Client: The target is the CRISPR-associated endoribonuclease Cas2 from Streptomyces: MPYTYLVAYDIPDDDRRSDISDLLAAHGARVQYSVFEVTLPTKKDVQRLRGTLRRRMDRDEDQIRLYPLPAPVLNELVILGNRRLEERADYWIL

The starting nanobody is: QVQLVESGGGSVQAGGSLRLSCAASGVISSINWMGWFRQAPGKQREFVAAINVRSGITYYADSVKGRFTITRDNAKNTMYLQMDSLKPEDTAVYYCNAYDRSLGLSAKDYWGQGTQVTVSS

This is the structural model for those sequences.
Amino acid sequence: MPYTYLVAYDIPDDDRRSDISDLLAAHGARVQYSVFEVTLPTKKDVQRLRGTLRRRMDRDEDQIRLYPLPAPVLNELVILGNRRLEERADYWIL
Amino acid sequence: QVQLVESGGGSVQAGGSLRLSCAASGVISSINWMGWFRQAPGKQREFVAAINVRSGITYYADSVKGRFTITRDNAKNTMYLQMDSLKPEDTAVYYCNAYDRSLGLSAKDYWGQGTQVTVSS
Repeated sequence: MPYTYLVAYDIPDDDRRSDISDLLAAHGARVQYSVFEVTLPTKKDVQRLRGTLRRRMDRDEDQIRLYPLPAPVLNELVILGNRRLEERADYWIL
Repeated sequence: QVQLVESGGGSVQAGGSLRLSCAASGVISSINWMGWFRQAPGKQREFVAAINVRSGITYYADSVKGRFTITRDNAKNTMYLQMDSLKPEDTAVYYCNAYDRSLGLSAKDYWGQGTQVTVSS
């Protein structure tokens, strides 16, 4: 799959934040509290995700950052610490 | 390691149907995506369809939308591509693909050996 992004957000509203986190989780995995890695098979799919995010966020209250992670960058990834994020999201935040 | 075995390829007349299968085995717990790519002679390998293993969300190339359907049987670790309304342009070698992106590890693609699909006019 050619298109991986790190998606970080700051969304004060609980309902919008839950909606956006569920959307991102459908395309990837949570890697930090408000950060996901998503992978999409085509550039058009990336454009569709960006459009959906834009429609669901509040332009004035929210911010979402999408950082492309091409293969050379992913291959240099360093993770420090032994804490593992659980693959089942229901353990993260209640 | 992940092994992918395709089956179901063959020859059909235009307008016909085929169903491809891809069985995954080995260490598959960290697979994010499974999908199909195809390569016609003299062309680059192109994306056909994919499914997110956890969420079940599906993706299709525009050229196959509405004609192809990707599904996955989680119990059998097998992915299927139902190909309906086949056209001569669908003639290609179809490759099963699995994408493993483990946190803290390099991304890794796994590929099957390919199965020939031939659609005659």

Consultant: All structures and effects on binding here come from computational prediction, not laboratory measurement.

Client: The first candidate changes the binder's tyrosine 99 to arginine, glycine 104 to aspartate and serine 106 to leucine, all in CDR3. Does it bind less well than the start, our reference?

Consultant: Yes, it is predicted to bind less well. Neither design has a reliable placement on Cas2, so contacts cannot explain why.

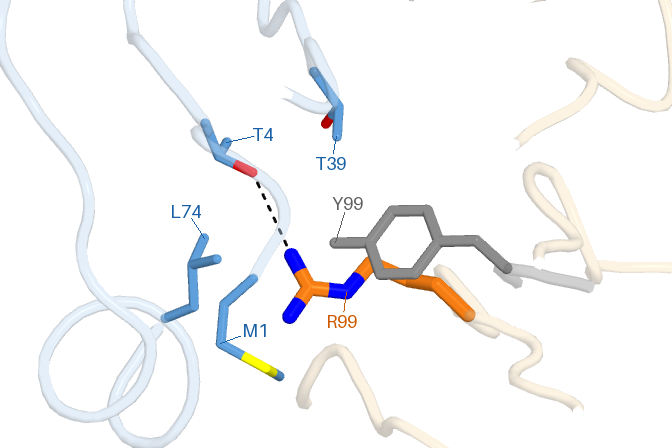
Tyrosine 99 to arginine (old side chain gray, new orange), with target Met1, Thr4, Thr39 and Leu74 in blue. Dashes in these pictures mark polar contacts in a single prediction; a bond that most other predictions lack is treated as absent in the text.

Client: Is tyrosine 59 to phenylalanine, in CDR2, an improvement?

Consultant: No, it's a predicted step backward. Only a hydroxyl is removed, so that group may matter, but the placement remains uncertain.

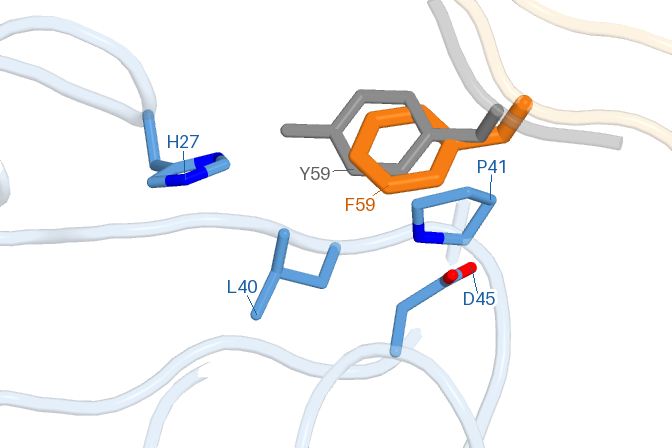
Tyrosine 59 to phenylalanine, with target His27, Leu40, Pro41 and Asp45.

Client: Better, worse or tie: serine 29 to isoleucine in CDR1, with glycine 104 and serine 106 both to aspartate?

Consultant: Worse, as modelled. CDR3 gains negative charge, but there is no dependable structure to suggest a cause.

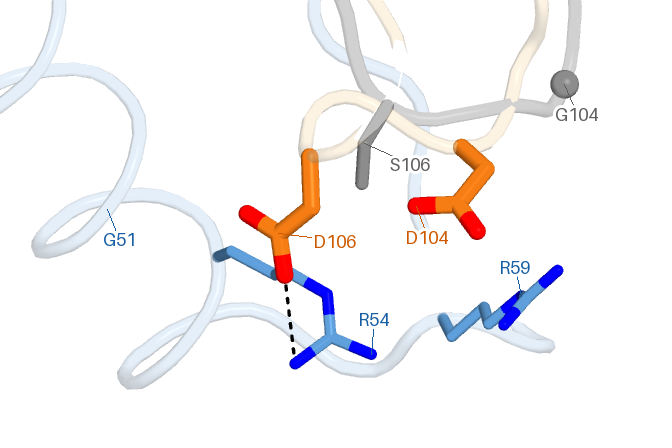
Glycine 104 and serine 106 to aspartate, old binder overlaid on the new pose, with target Gly51, Arg54 and Arg59.

Client: How would tyrosine 59 to serine, tyrosine 99 to asparagine and leucine 103 to valine change the interaction?

Consultant: They are expected to weaken it. All three side chains shrink, though without a settled pose their roles are unclear.

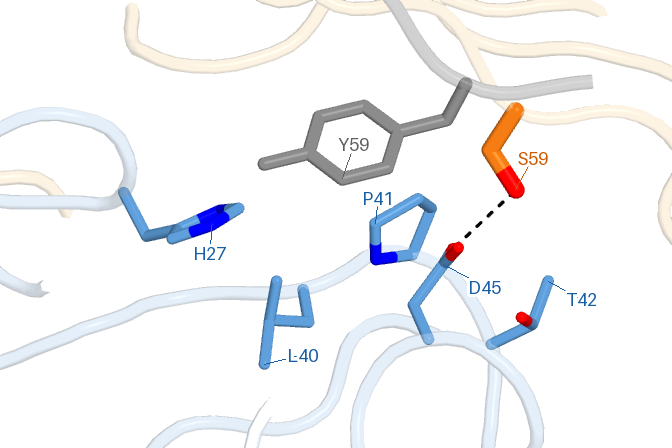
Tyrosine 59 to serine, with target His27, Pro41 and Asp45.

Client: Will tyrosine 99 to glutamine alone let the binder engage more strongly?

Consultant: No, less strongly, by prediction. The pose is still unresolved, but the aromatic ring may be useful.

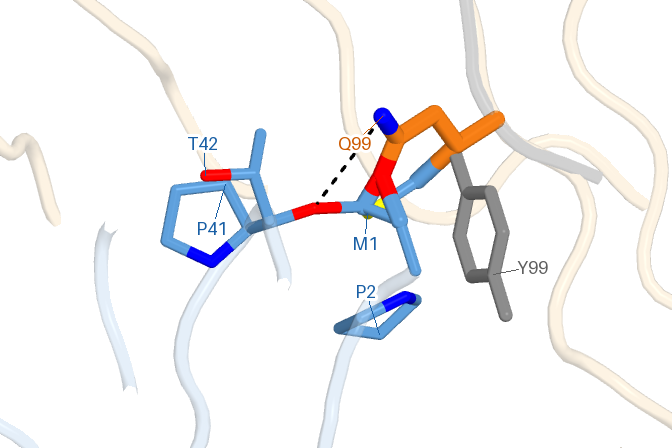
Tyrosine 99 to glutamine, old binder overlaid on the new pose, with target Met1, Pro2 and Pro41.

Client: Your verdict on serine 55 to methionine, arginine 101 to methionine and leucine 103 to threonine: tighter, looser or the same?

Consultant: Looser in the model, again without trustworthy contacts. The start remains the reference.

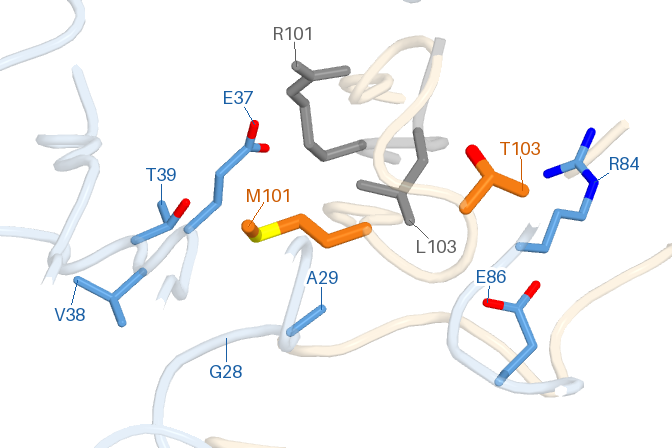
Arginine 101 to methionine and leucine 103 to threonine, with target Ala29, Glu37 and Thr39.

Client: Does the candidate with aspartate 109 to glutamate, in CDR3, bind less well?

Consultant: No, it is predicted to bind better and becomes the reference. A credible pose emerges, with Glu109 grazing target Met1 and Pro2. The longer side chain may help reach the target's amino end, though such light contact explains little.

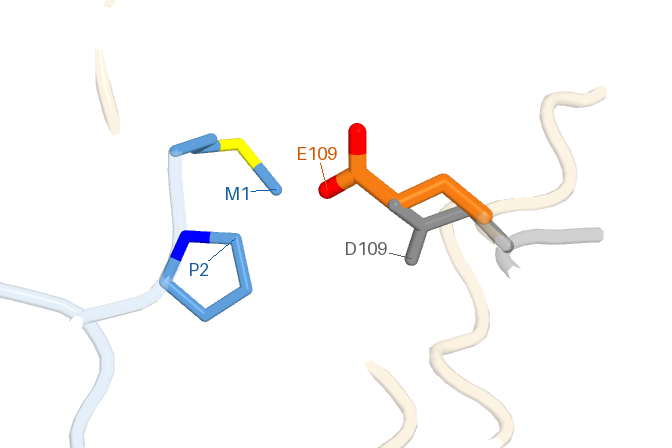
Aspartate 109 to glutamate, with target Met1 and Pro2.

Client: Now the binder's Trp33 rests on target Thr39, its Arg101 forms a salt bridge with target Glu37 and meets Leu74, and its Ala107 brushes target Leu74 and Asn75. Are tryptophan 33 to histidine, arginine 101 to lysine and alanine 107 to glutamine together an improvement?

Consultant: No, they're a large predicted step backward, and the pose becomes uncertain. A smaller ring or an altered salt bridge could be responsible.

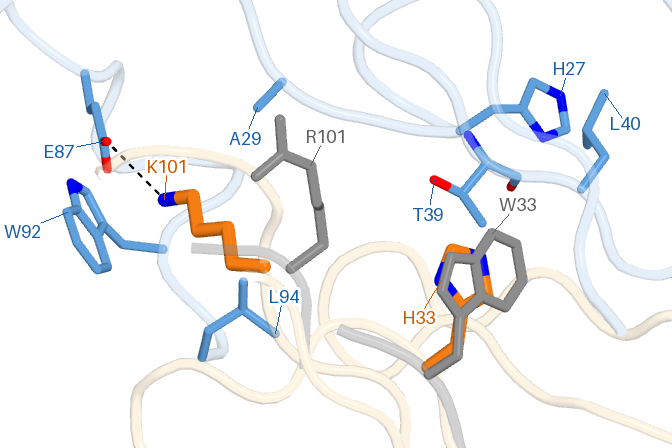
Tryptophan 33 to histidine and arginine 101 to lysine, with target His27, Thr39 and Glu87.

Client: The binder's Arg54 hydrogen-bonds to the target backbone at Ala25 and Gly28, and its Leu103 lies against target Ala29. How would you tag arginine 54 to lysine, arginine 101 to aspartate and leucine 103 to isoleucine?

Consultant: Far worse, as computed, with no reliable placement. Aspartate would plausibly repel target Glu37, though the other mutations may contribute.

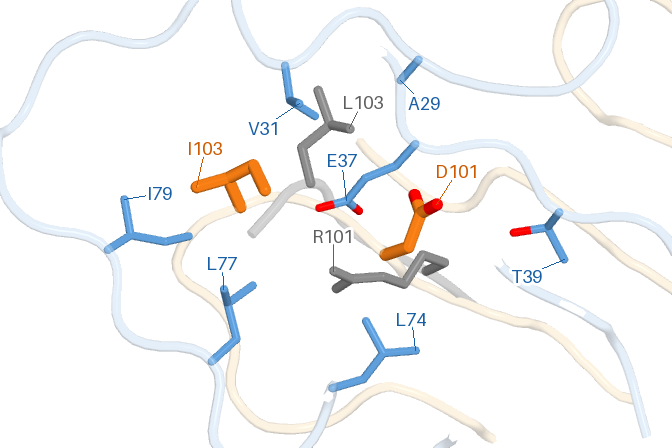
Leucine 103 to isoleucine and arginine 101 to aspartate, with target Ala29, Val31 and Glu37.

Client: Binder Ser55 sits against target Ala26 and hydrogen-bonds to its backbone. How would serine 55 to glutamate change the interaction?

Consultant: It would greatly weaken it, by prediction, leaving no clear pose. A longer, charged side chain probably fits poorly so near the target's backbone.

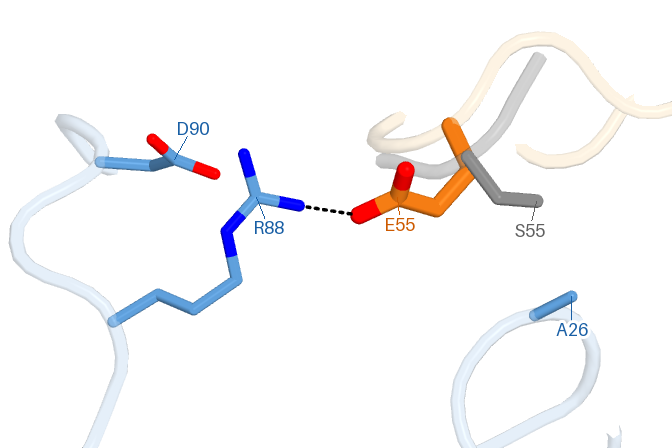
Serine 55 to glutamate, with target Ala26, Arg88 and Asp90.

Client: Will asparagine 52 to arginine, serine 55 to asparagine and leucine 105 to glycine give stronger engagement? Binder Asn52 only skims target Ala26 and His27, while binder Leu105 has no lasting contact.

Consultant: Yes, stronger in the model, making this the reference. The pose shifts. Arg52 leans on target His27 and hydrogen-bonds to the backbone of His27 and Thr39. Asn55 keeps the bond to target Ala26, and Gly105 has no steady partner. Arginine's reach may explain the gain, but this candidate doesn't isolate it.

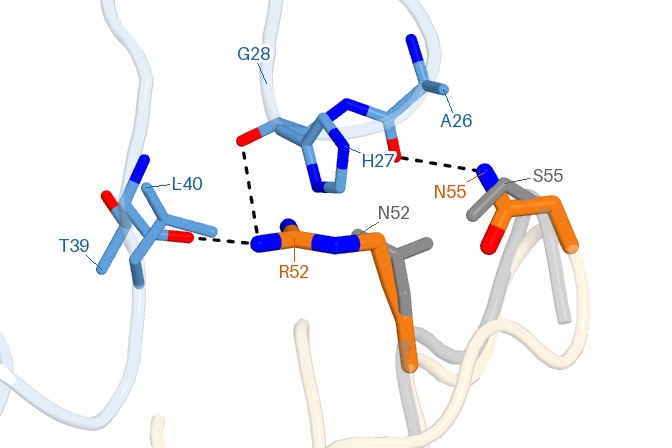
Asparagine 52 to arginine and serine 55 to asparagine, with target Ala26, His27 and Thr39.

Client: Your verdict on asparagine 32 to valine, arginine 54 to phenylalanine and isoleucine 57 to valine? In the binder, Asn32 lacks a stable contact, Arg54 has its backbone bonds, and Ile57 presses on target Ala26.

Consultant: Tighter, as predicted, so all three join the reference. Yet neither Val32 nor Phe54 holds a contact, and Val57 merely brushes target Ala26 and His27. The contacts don't explain this gain.

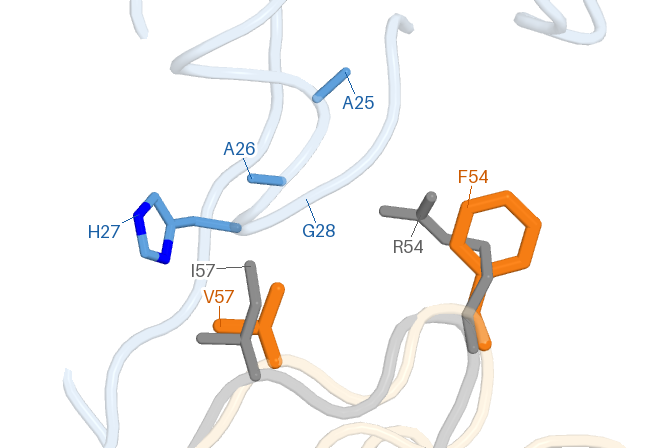
Arginine 54 to phenylalanine and isoleucine 57 to valine, with target Ala25 through Gly28.

Client: Binder Leu103 now rests on target Val31. Does a candidate with arginine 52 to glutamine, valine 57 to threonine and leucine 103 to arginine bind less well?

Consultant: Yes, less well in the prediction. Gln52 keeps target His27 but loses Thr39, while Thr57 bonds to the backbone of target Ala26. Arg103 meets target Ile79 and Arg84 and bonds to Gly81's backbone. The lost bond and repulsion from Arg84 may outweigh the added contacts.

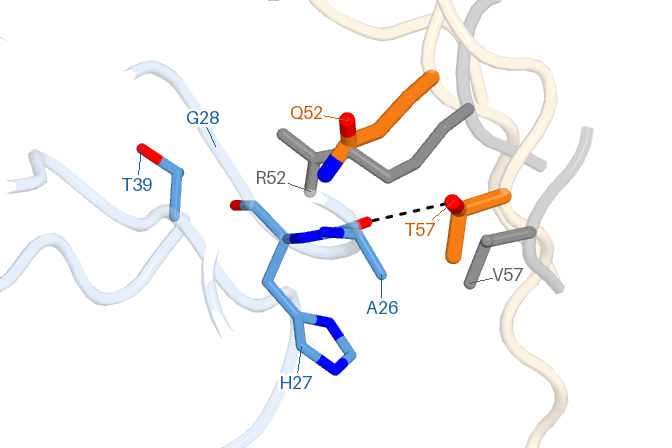
Arginine 52 to glutamine and valine 57 to threonine, with target Ala26, His27 and Thr39.

Client: Binder Ile28 has no regular partner. Is isoleucine 28 to threonine, with arginine 52 to asparagine and asparagine 55 to glutamate, an improvement?

Consultant: No, a computed step backward. In a shifted pose, Thr28 grazes target Trp92, Asn52 bonds to the backbone of target Ala26, and Glu55 just lies against that alanine. Losing the earlier backbone bonds, and binder Glu109's contact with target Pro2, may cost more than new packing elsewhere returns.

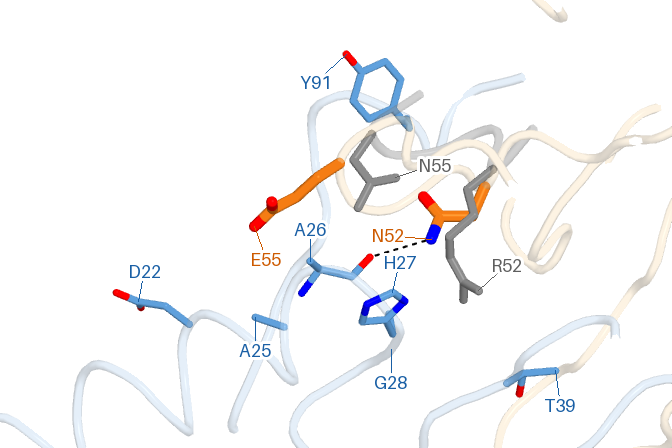
Arginine 52 to asparagine and asparagine 55 to glutamate, with target Ala26, His27 and Thr39.

Client: Better, worse or tie: arginine 52 to asparagine alone, at the position contacting target His27 and Thr39?

Consultant: Far worse, as modelled. Asn52 keeps no steady contact, probably being too short to span those backbone sites. This isolates arginine's value in the reference.

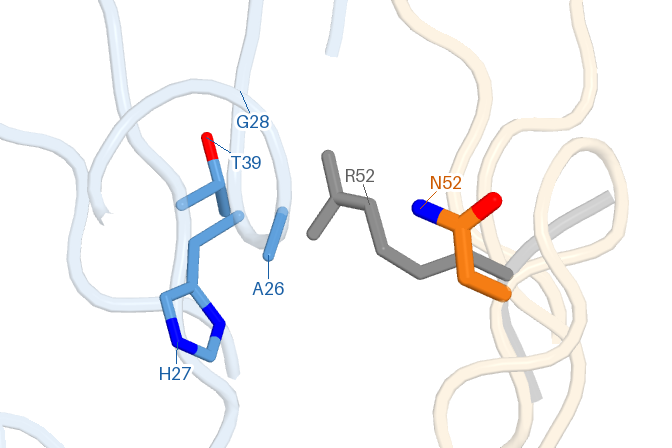
Arginine 52 to asparagine, with target Ala26, His27, Gly28 and Thr39.

Client: Binder Tyr59 hydrogen-bonds to target His27 and nestles against it, Leu40, Pro41 and Asp45. How would tyrosine 59 to histidine, arginine 101 to tyrosine and leucine 103 to valine change things?

Consultant: They would sharply weaken predicted binding. His59 touches target Pro41 and bonds to Asp45, but loses His27 and Leu40. Tyr101 meets target Leu74 and replaces the Glu37 salt bridge with a hydrogen bond, while Val103 touches target Val31 and Glu37. Binder Arg52 also loses its bond to target Thr39. These losses plausibly add up.

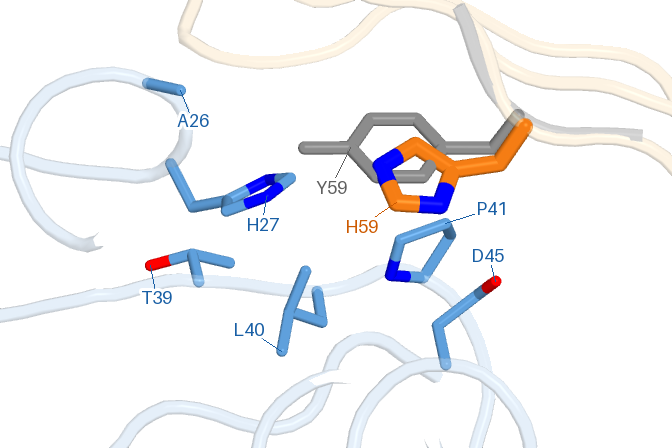
Tyrosine 59 to histidine, with target His27, Leu40, Pro41 and Asp45.

Client: Which design is best overall?

Consultant: The one carrying Val32, Arg52, Phe54, Asn55, Val57, Gly105 and Glu109. It is predicted to bind far better than the start, with moderate confidence in its interface: QVQLVESGGGSVQAGGSLRLSCAASGVISSIVWMGWFRQAPGKQREFVAAIRVFNGVTYYADSVKGRFTITRDNAKNTMYLQMDSLKPEDTAVYYCNAYDRSLGGSAKEYWGQGTQVTVSS

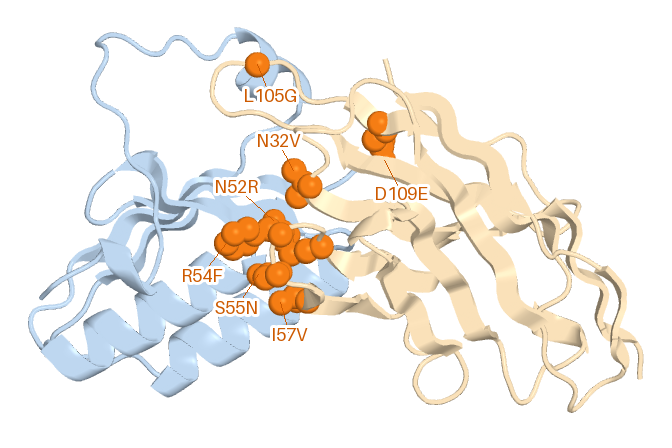
The final complex, target pale blue and binder pale orange, with mutated side chains as orange spheres.

Client: What does this target want from a binder?

Consultant: In CDR2, the predictions favor a long hydrogen-bond donor, Arg52, reaching the target backbone at His27 and Thr39. They also favor a small, neutral polar side chain at 55 for target Ala26, and tyrosine at 59 for target His27 and its surroundings. In CDR3, they favor Glu109 by the target's amino end, Arg101 opposite target Glu37 and hydrophobic Leu103 on target Val31, although the last two are never mutated alone.

The binder's aromatic Trp33, Phe47 and Tyr99 cover the target patch of Pro2, Thr39, Pro41 and Thr42. Its framework Asp62 pairs with target Lys44 and Arg48, but like Phe47 it is untested.

The predictions argue against shortening Arg52, placing glutamate at 55 or replacing Tyr59 or Tyr99 and, less certainly, against replacing Arg101 or bringing positive charge near target Arg84.